# Shaping a minibinder for a Holdemania DUF4363 protein

The target is a DUF4363 family protein from Holdemania.

Target sequence: MQGKRGLLLILILCLLAGCQSKTQMSAEQRYLQTLQKSQAELTALFENGQPQSPDWLAQLSAIGEQWSEPEETYHGSDEEVAGLAQAYETMGKQVCVIAEALQHQDTEKAIDELEKLKSEAGKNGEKLNEIVQRWN

Starting binder: SDNLTPKQKRYKKMLEAIIKKLEKELEELEKENKKDGKKIGSVMAAYNILQLRKFIYILLASD

This is the structural model for those sequences.
């Protein structure tokens, strides 16, 4: 049931990065490509989910860490992209809290943190819409 | 297991209702995005939140 939807979302996200070589990509394009890659990993995690597995939760936490402290962090001067990067840092920390809570079987903490994440995710999705529209 | 706290039971019921609502909202967002591609960030956000809620619900249901 979930597999076909996840694959469609991966294909949609590939359109965000374009098909440019690394030597010609702007800092903004490189950052968005990093987000596309981490989202593809997250989507694959949801499609191959074994939520009781320690490996699944470790992979969820790793994605949160990528968002929080990405090695390809945005270093450019575009204020909208900088704002998006800060928001993803916040969401990455929230994902890590959720993953850790689930690792300790603290589903109440995971649910409480998910409510906070929902608000951030909605706002950040709208910011990404605006960024993509501006560059098309 | 049947060892859910009262708070966990409330969240389980809330999650069922929210999941139905979010599935409908995601379908609408996907439909709009298909027309002009202007909702990709909203689709991605809605998908991620929906999937996280489903996984937590599955964990609660399996306890």
């Amino acid at each position: 049931m979930q597999g076909k939807r996840g694959l469609l979302l991966i294909l949609i996200l590939c359109l965000l990065a374009g098909c440019q070589s690394k030597t010609q990509m702007s800092a903004e394009q490189r950052y968005l490509q990093t987000l596309q890659k981490s989202q593809a990993e997250l989507t694959a995690l949801f499609e191959n989910g074994q939520p009781q597995s320690p490996d699944w939760l470790a992979q969820l936490s790793a994605i949160g860490e990528q968002w929080s402290e990405p090695e390809e962090t945005y270093h450019g001067s575009d204020e909208e992209v900088a704002g998006l990067a800060q928001a993803y840092e916040t969401m990455g920390k929230q994902v890590c809290v959720i993953a850790e809570a689930l690792q300790h079987q603290d589903t109440e903490k995971a649910i409480d943190e998910l409510e906070k994440l929902k608000s951030e995710a909605g706002k950040n999705g709208e910011k990404l819409n605006e960024i993509v529209q501006r560059w098309n | 297991s049947d060892n859910l706290t009262p708070k966990q039971k409330r969240y389980k019921k809330m999650l069922e209702a929210i999941i139905k609502k979010l599935e409908k909202e995601l379908e609408e967002l996907e439909k709009e995005n298909k027309k002009d591609g202007k909702k990709i960030g909203s689709v991605m956000a809605a998908y991620n939140i929906l999937q996280l809620r489903k996984f937590i619900y599955i964990l609660l249901a399996s306890d």

All structures and binding effects here are computed predictions, untested by experiment.

## The middle of the second helix

What does N48->H do? The binder's N48 hydrogen-bonds to target Q39. Predicted binding is much weaker than for the starting design, our first baseline. H48 keeps that bond, adds one to target T43 and touches L42 and F46, but binder M44, Y47 and L52 each lose packing. The bulkier ring may unsettle its neighbors.

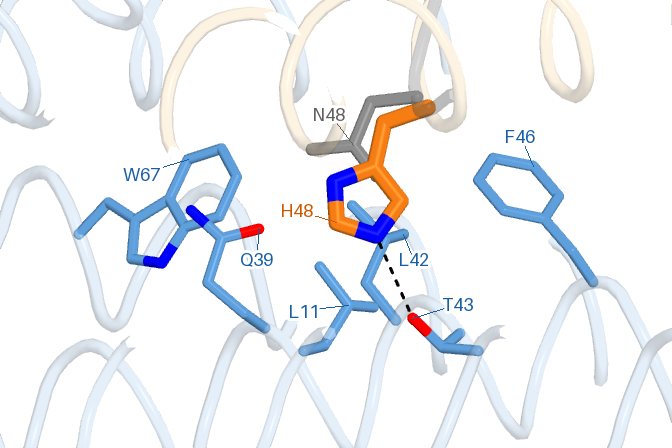
N48->H near target Q39, T43 and F46, with the old side chain gray, the new one orange and target residues blue. Dashes in these pictures mark polar contacts in a single prediction; the description keeps to bonds found in a majority of the models.

How does K39->Q + L52->K fare? Binder loop residue K39 only grazes target N129, while L52 sits against target F46, L60 and L114. The variant falls far behind in the prediction and cannot be placed reliably. A charge in that hydrophobic patch is the likely cause, though the swaps are not tested separately.

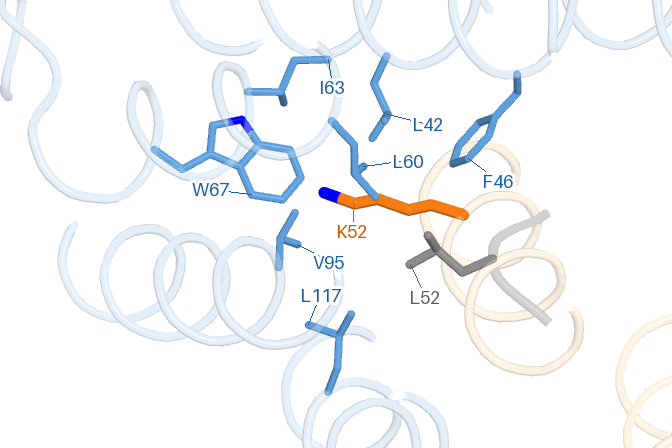
L52->K overlaid on the earlier pose, near target F46, L60 and L117.

What about L52->F, in that same patch? Predicted binding is about the same, so leucine stays. The ring keeps target F46 and L114 and reaches L42, L117 and K118. The binder shifts, and gains nearby may be offset by packing lost at its K7, Y11 and K38.

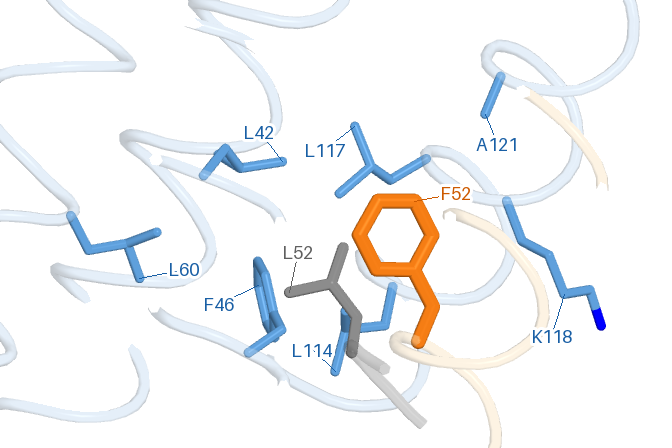
L52->F among target L42, F46, L114 and L117.

## The second helix's far end

What happens with I56->R? The binder's I56 rests on target A110 and I111. The modelled interface deteriorates sharply, leaving no dependable binding arrangement. A long, charged side chain probably suits this nonpolar surface poorly.

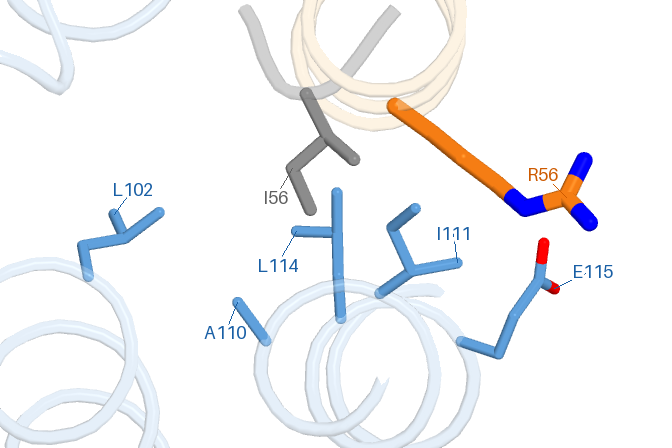
I56->R beside target A110, I111 and L114.

Does L59->V matter? The leucine touches target P51, Q52 and L102. Predicted binding is stronger, and this variant becomes the baseline. Valine keeps P51 and L102 and picks up target T107. Its shorter side chain may let the helix settle, as binder I56 now reaches target L114 and binder S62 hydrogen-bonds to target Q52.

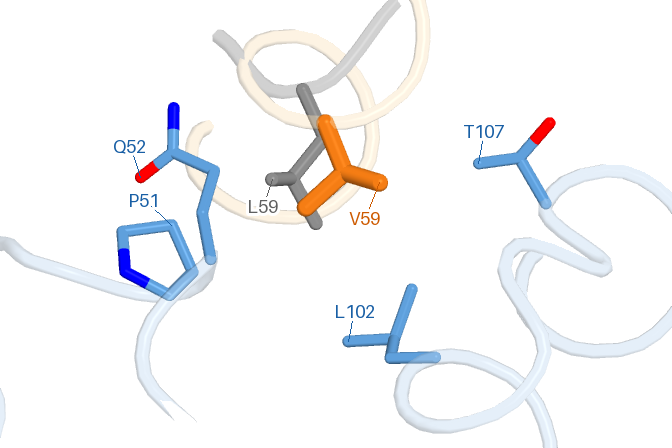
L59->V with target P51, Q52, L102 and T107.

## The connecting loop and its flanking helices

What comes of I40->T + I56->V? Binder I40 contacts target I12 and V132, and its backbone bonds to N129. Binder I56 lies among target L102, T107, A110, I111 and L114. The pair is predicted to weaken binding greatly, and the binder's placement becomes uncertain. Both swaps remove hydrophobic surface, so either could be responsible.

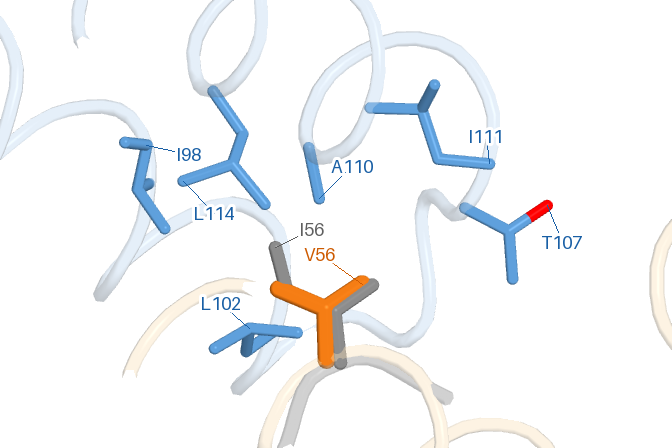
I56->V near target L102, A110, I111 and L114.

And I40->W alone, starting from those same contacts? Predicted binding is far weaker. Tryptophan meets target L35, Q36, Q39, L128 and V132, but the binder moves, losing the bond from its G41 backbone to target N129 and some packing by its A45 and Y47. Making room for the ring seems to pull the helix off its seat.

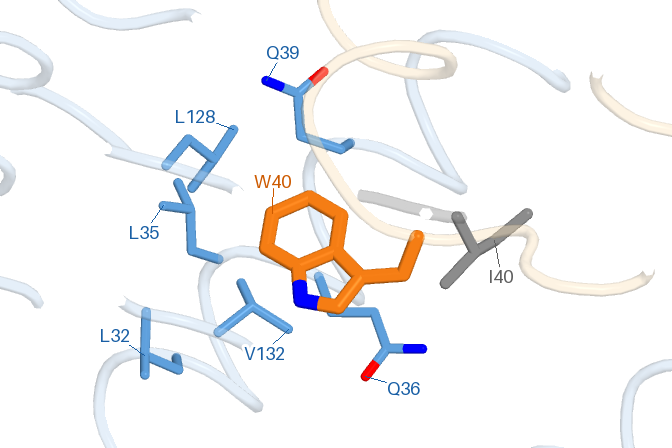
I40->W near target L35, L128 and V132, with the old binder overlaid on the new pose.

What does K12->L change? K12, on the binder's first helix, has no lasting contact with the target. The prediction is essentially level, and the swap is dropped. Leucine finds no steady partner either, which probably explains the indifference despite added contacts elsewhere.

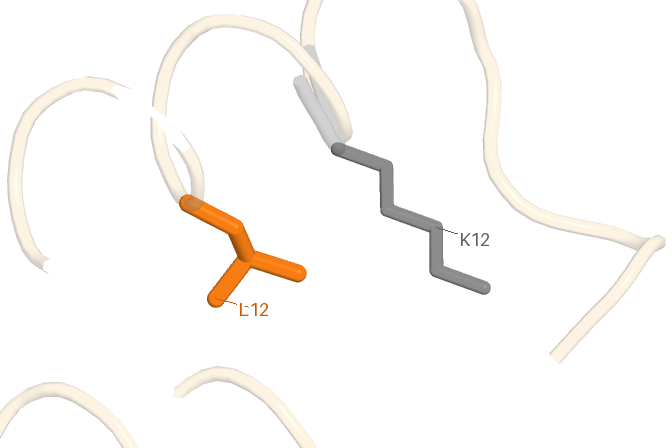
K12->L with the old binder overlaid on the new pose and no target residue close enough to draw.

How about S42->T? The binder's S42 hydrogen-bonds to target N129 through both backbone and side chain. Predicted binding hardly changes, and serine stays. Threonine also carries a hydroxyl and preserves both interactions.

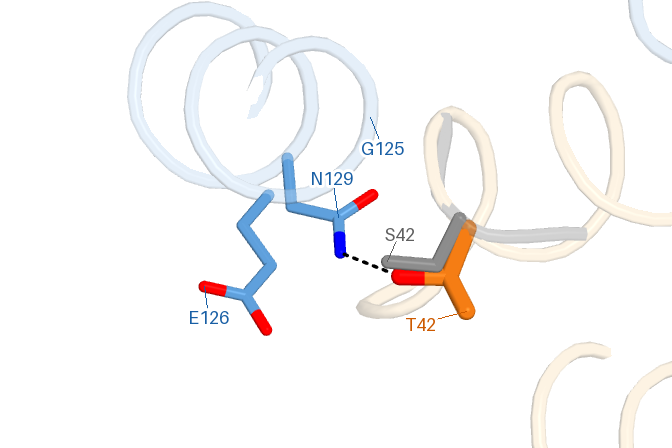
S42->T beside target G125, E126 and N129.

Does K34->T make a difference? This lysine on the binder's first helix makes no consistent target contact. The variant comes out behind in the prediction. Threonine makes none either, so the contacts do not explain the loss.

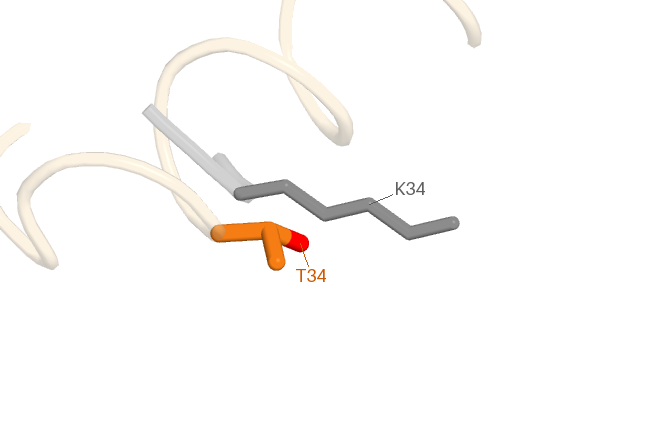
K34->T with the old binder overlaid on the new pose and no target residue in range.

## The hydrophobic face and the tail

What follows from F55->A + D63->M? Binder F55 covers target F46, G49, P51 and W56, while the terminal D63 just brushes target Q105. The modelled interface improves, and both swaps join the baseline. A55 still touches P51 and W56, and M63 lies against Q105, although binder S62 loses its bond to target Q52. Less crowding or better tail packing could be at work, but neither swap can be credited alone.

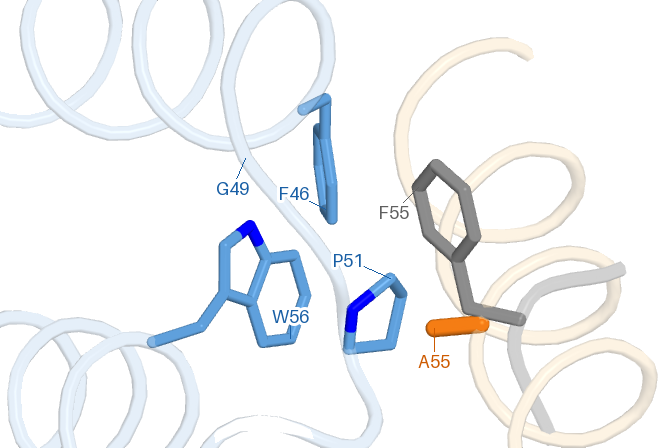
F55->A with target F46, G49, P51 and W56.

How does I56->L compare? Isoleucine here spans target L102, T107, A110, I111 and L114. Predicted binding is weaker. In a shifted pose, leucine keeps only L114 from that set and turns to target W56, L60 and I98. Salt bridges from binder K7 to target E108 and binder E30 to target R5 disappear. The two side chains are equal in size, so branching appears to matter.

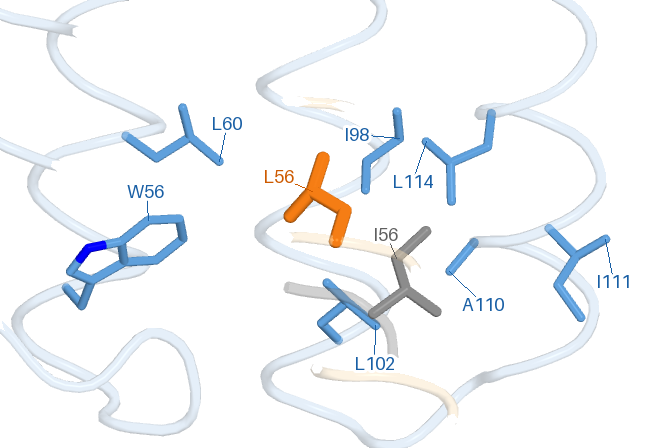
I56->L among target W56, L60, I98 and L114.

What does L52->E do where leucine meets target F46, L60 and L114? The swap is predicted to weaken binding severely, and no trustworthy pose emerges. As with lysine, the likely cost is taking a charge out of water and burying it among nonpolar groups.

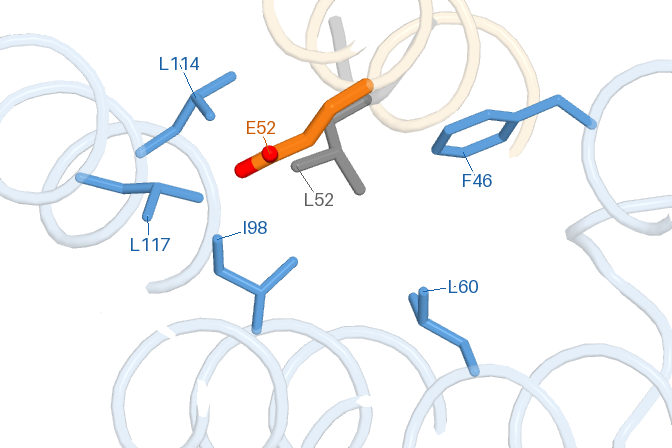
L52->E overlaid on the earlier pose, near target F46, L60 and L114.

And L52->V, at the same spot? The modelled interface deteriorates badly. Valine contacts target L42 and W67 instead, and the displaced binder loses interactions with target E108, I111 and Q133. Since leucine and phenylalanine perform alike, this position seems to need reach as well as hydrophobicity.

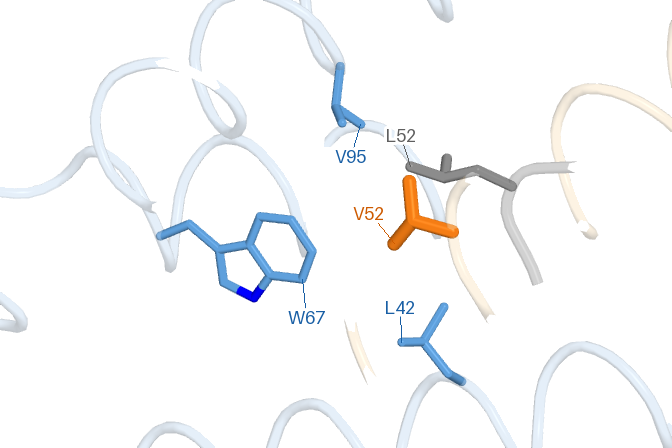
L52->V near target L42, W67 and V95, with the old binder overlaid on the new pose.

## The edges of the interface

How does S42->T behave on the current baseline, where serine still bonds to target N129? Predicted binding is again unchanged, and serine is retained. Threonine makes the same bonds, and its extra methyl group apparently adds little.

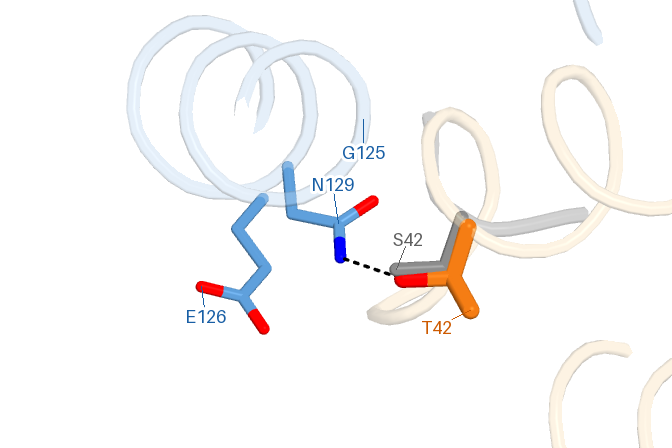
S42->T with target G125, E126 and N129.

What is the effect of R53->Y? Binder R53 leans on target L114 and forms a salt bridge with E115, close to the positive K118. The variant comes out ahead in the prediction and becomes the baseline. Tyrosine keeps L114 and hydrogen-bonds to E115. Binder M14 and L15 now reach target I111, while binder L60 lets go of target T107. Removing repulsion from K118 while keeping a polar partner for E115 plausibly explains the gain.

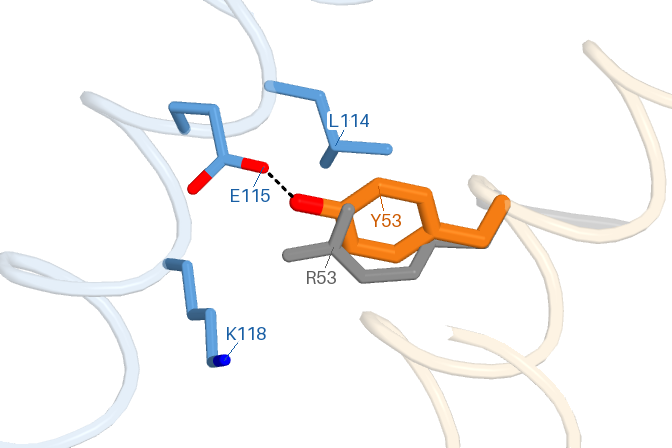
R53->Y beside target L114, E115 and K118.

Does I58->V alter anything? The binder's I58 touches target P51. Predicted binding holds steady, so isoleucine remains. Valine reaches the same proline, suggesting that the extra carbon is dispensable.

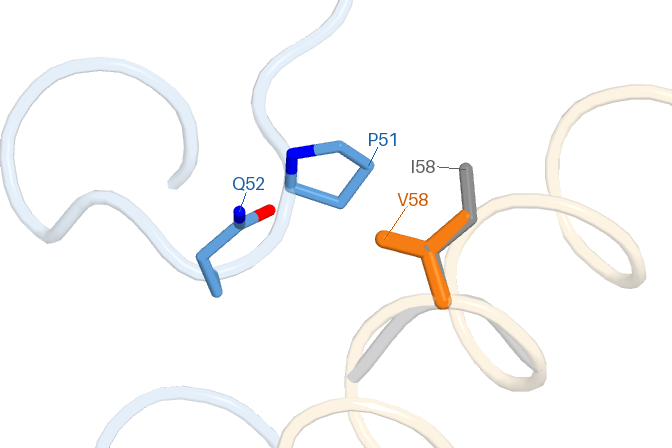
I58->V near target P51 and Q52.

What about L26->F, where the binder's first helix only skims target R5? The prediction is roughly a tie, and the swap is not kept. Phenylalanine settles against R5 and binder L60 regains target T107, but these contacts seem to contribute little.

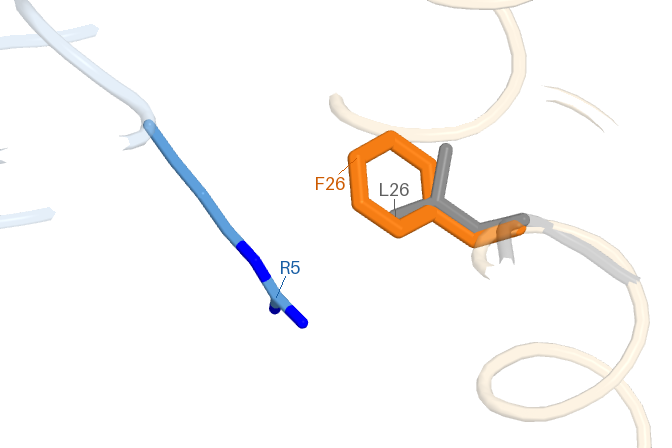
L26->F beside target R5.

## What this target wants from a binder

The best design carries R53->Y + F55->A + L59->V + D63->M. Its interface is confidently modelled, and its predicted binding is much stronger than the starting design's.

Final binder: SDNLTPKQKRYKKMLEAIIKKLEKELEELEKENKKDGKKIGSVMAAYNILQLYKAIYIVLASM

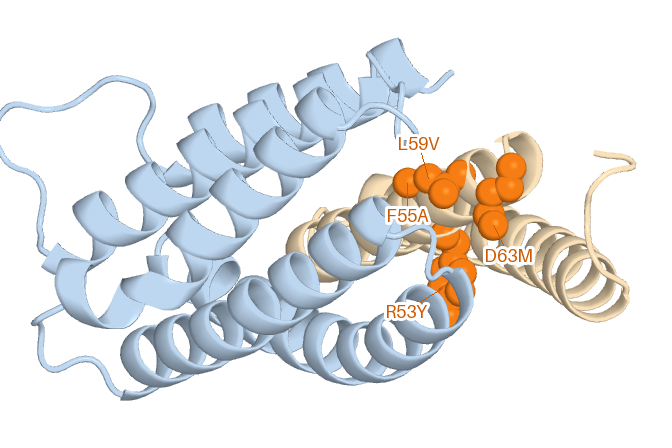
The final complex, with the target pale blue, the binder pale orange and side chains that differ from the start as orange spheres.

The predictions favor a binder whose second helix presents a closely fitted hydrophobic face. Position 52 needs a large nonpolar side chain, leucine or phenylalanine, against target F46 and L114. Position 56 does best with isoleucine against target A110 and I111, and position 59 prefers valine to leucine. At 53, between target E115 and K118, neutral tyrosine is favored over arginine. Alanine at 55 and methionine at 63 are favored as a pair.

Toward the start of that helix, the preferred models keep binder N48 bonded to target Q39 and the backbone of binder residues 40 to 42 bonded to target N129. Either serine or threonine serves at 42.

The predictions argue against charge at binder positions 52 and 56, valine at 52, leucine at 56, and the bulkier rings tried at 40 and 48. They also prefer lysine to threonine at 34, for no evident reason at the interface. A side chain that gains contacts can still cost its neighbors theirs, so each swap is best judged across the whole modelled interface.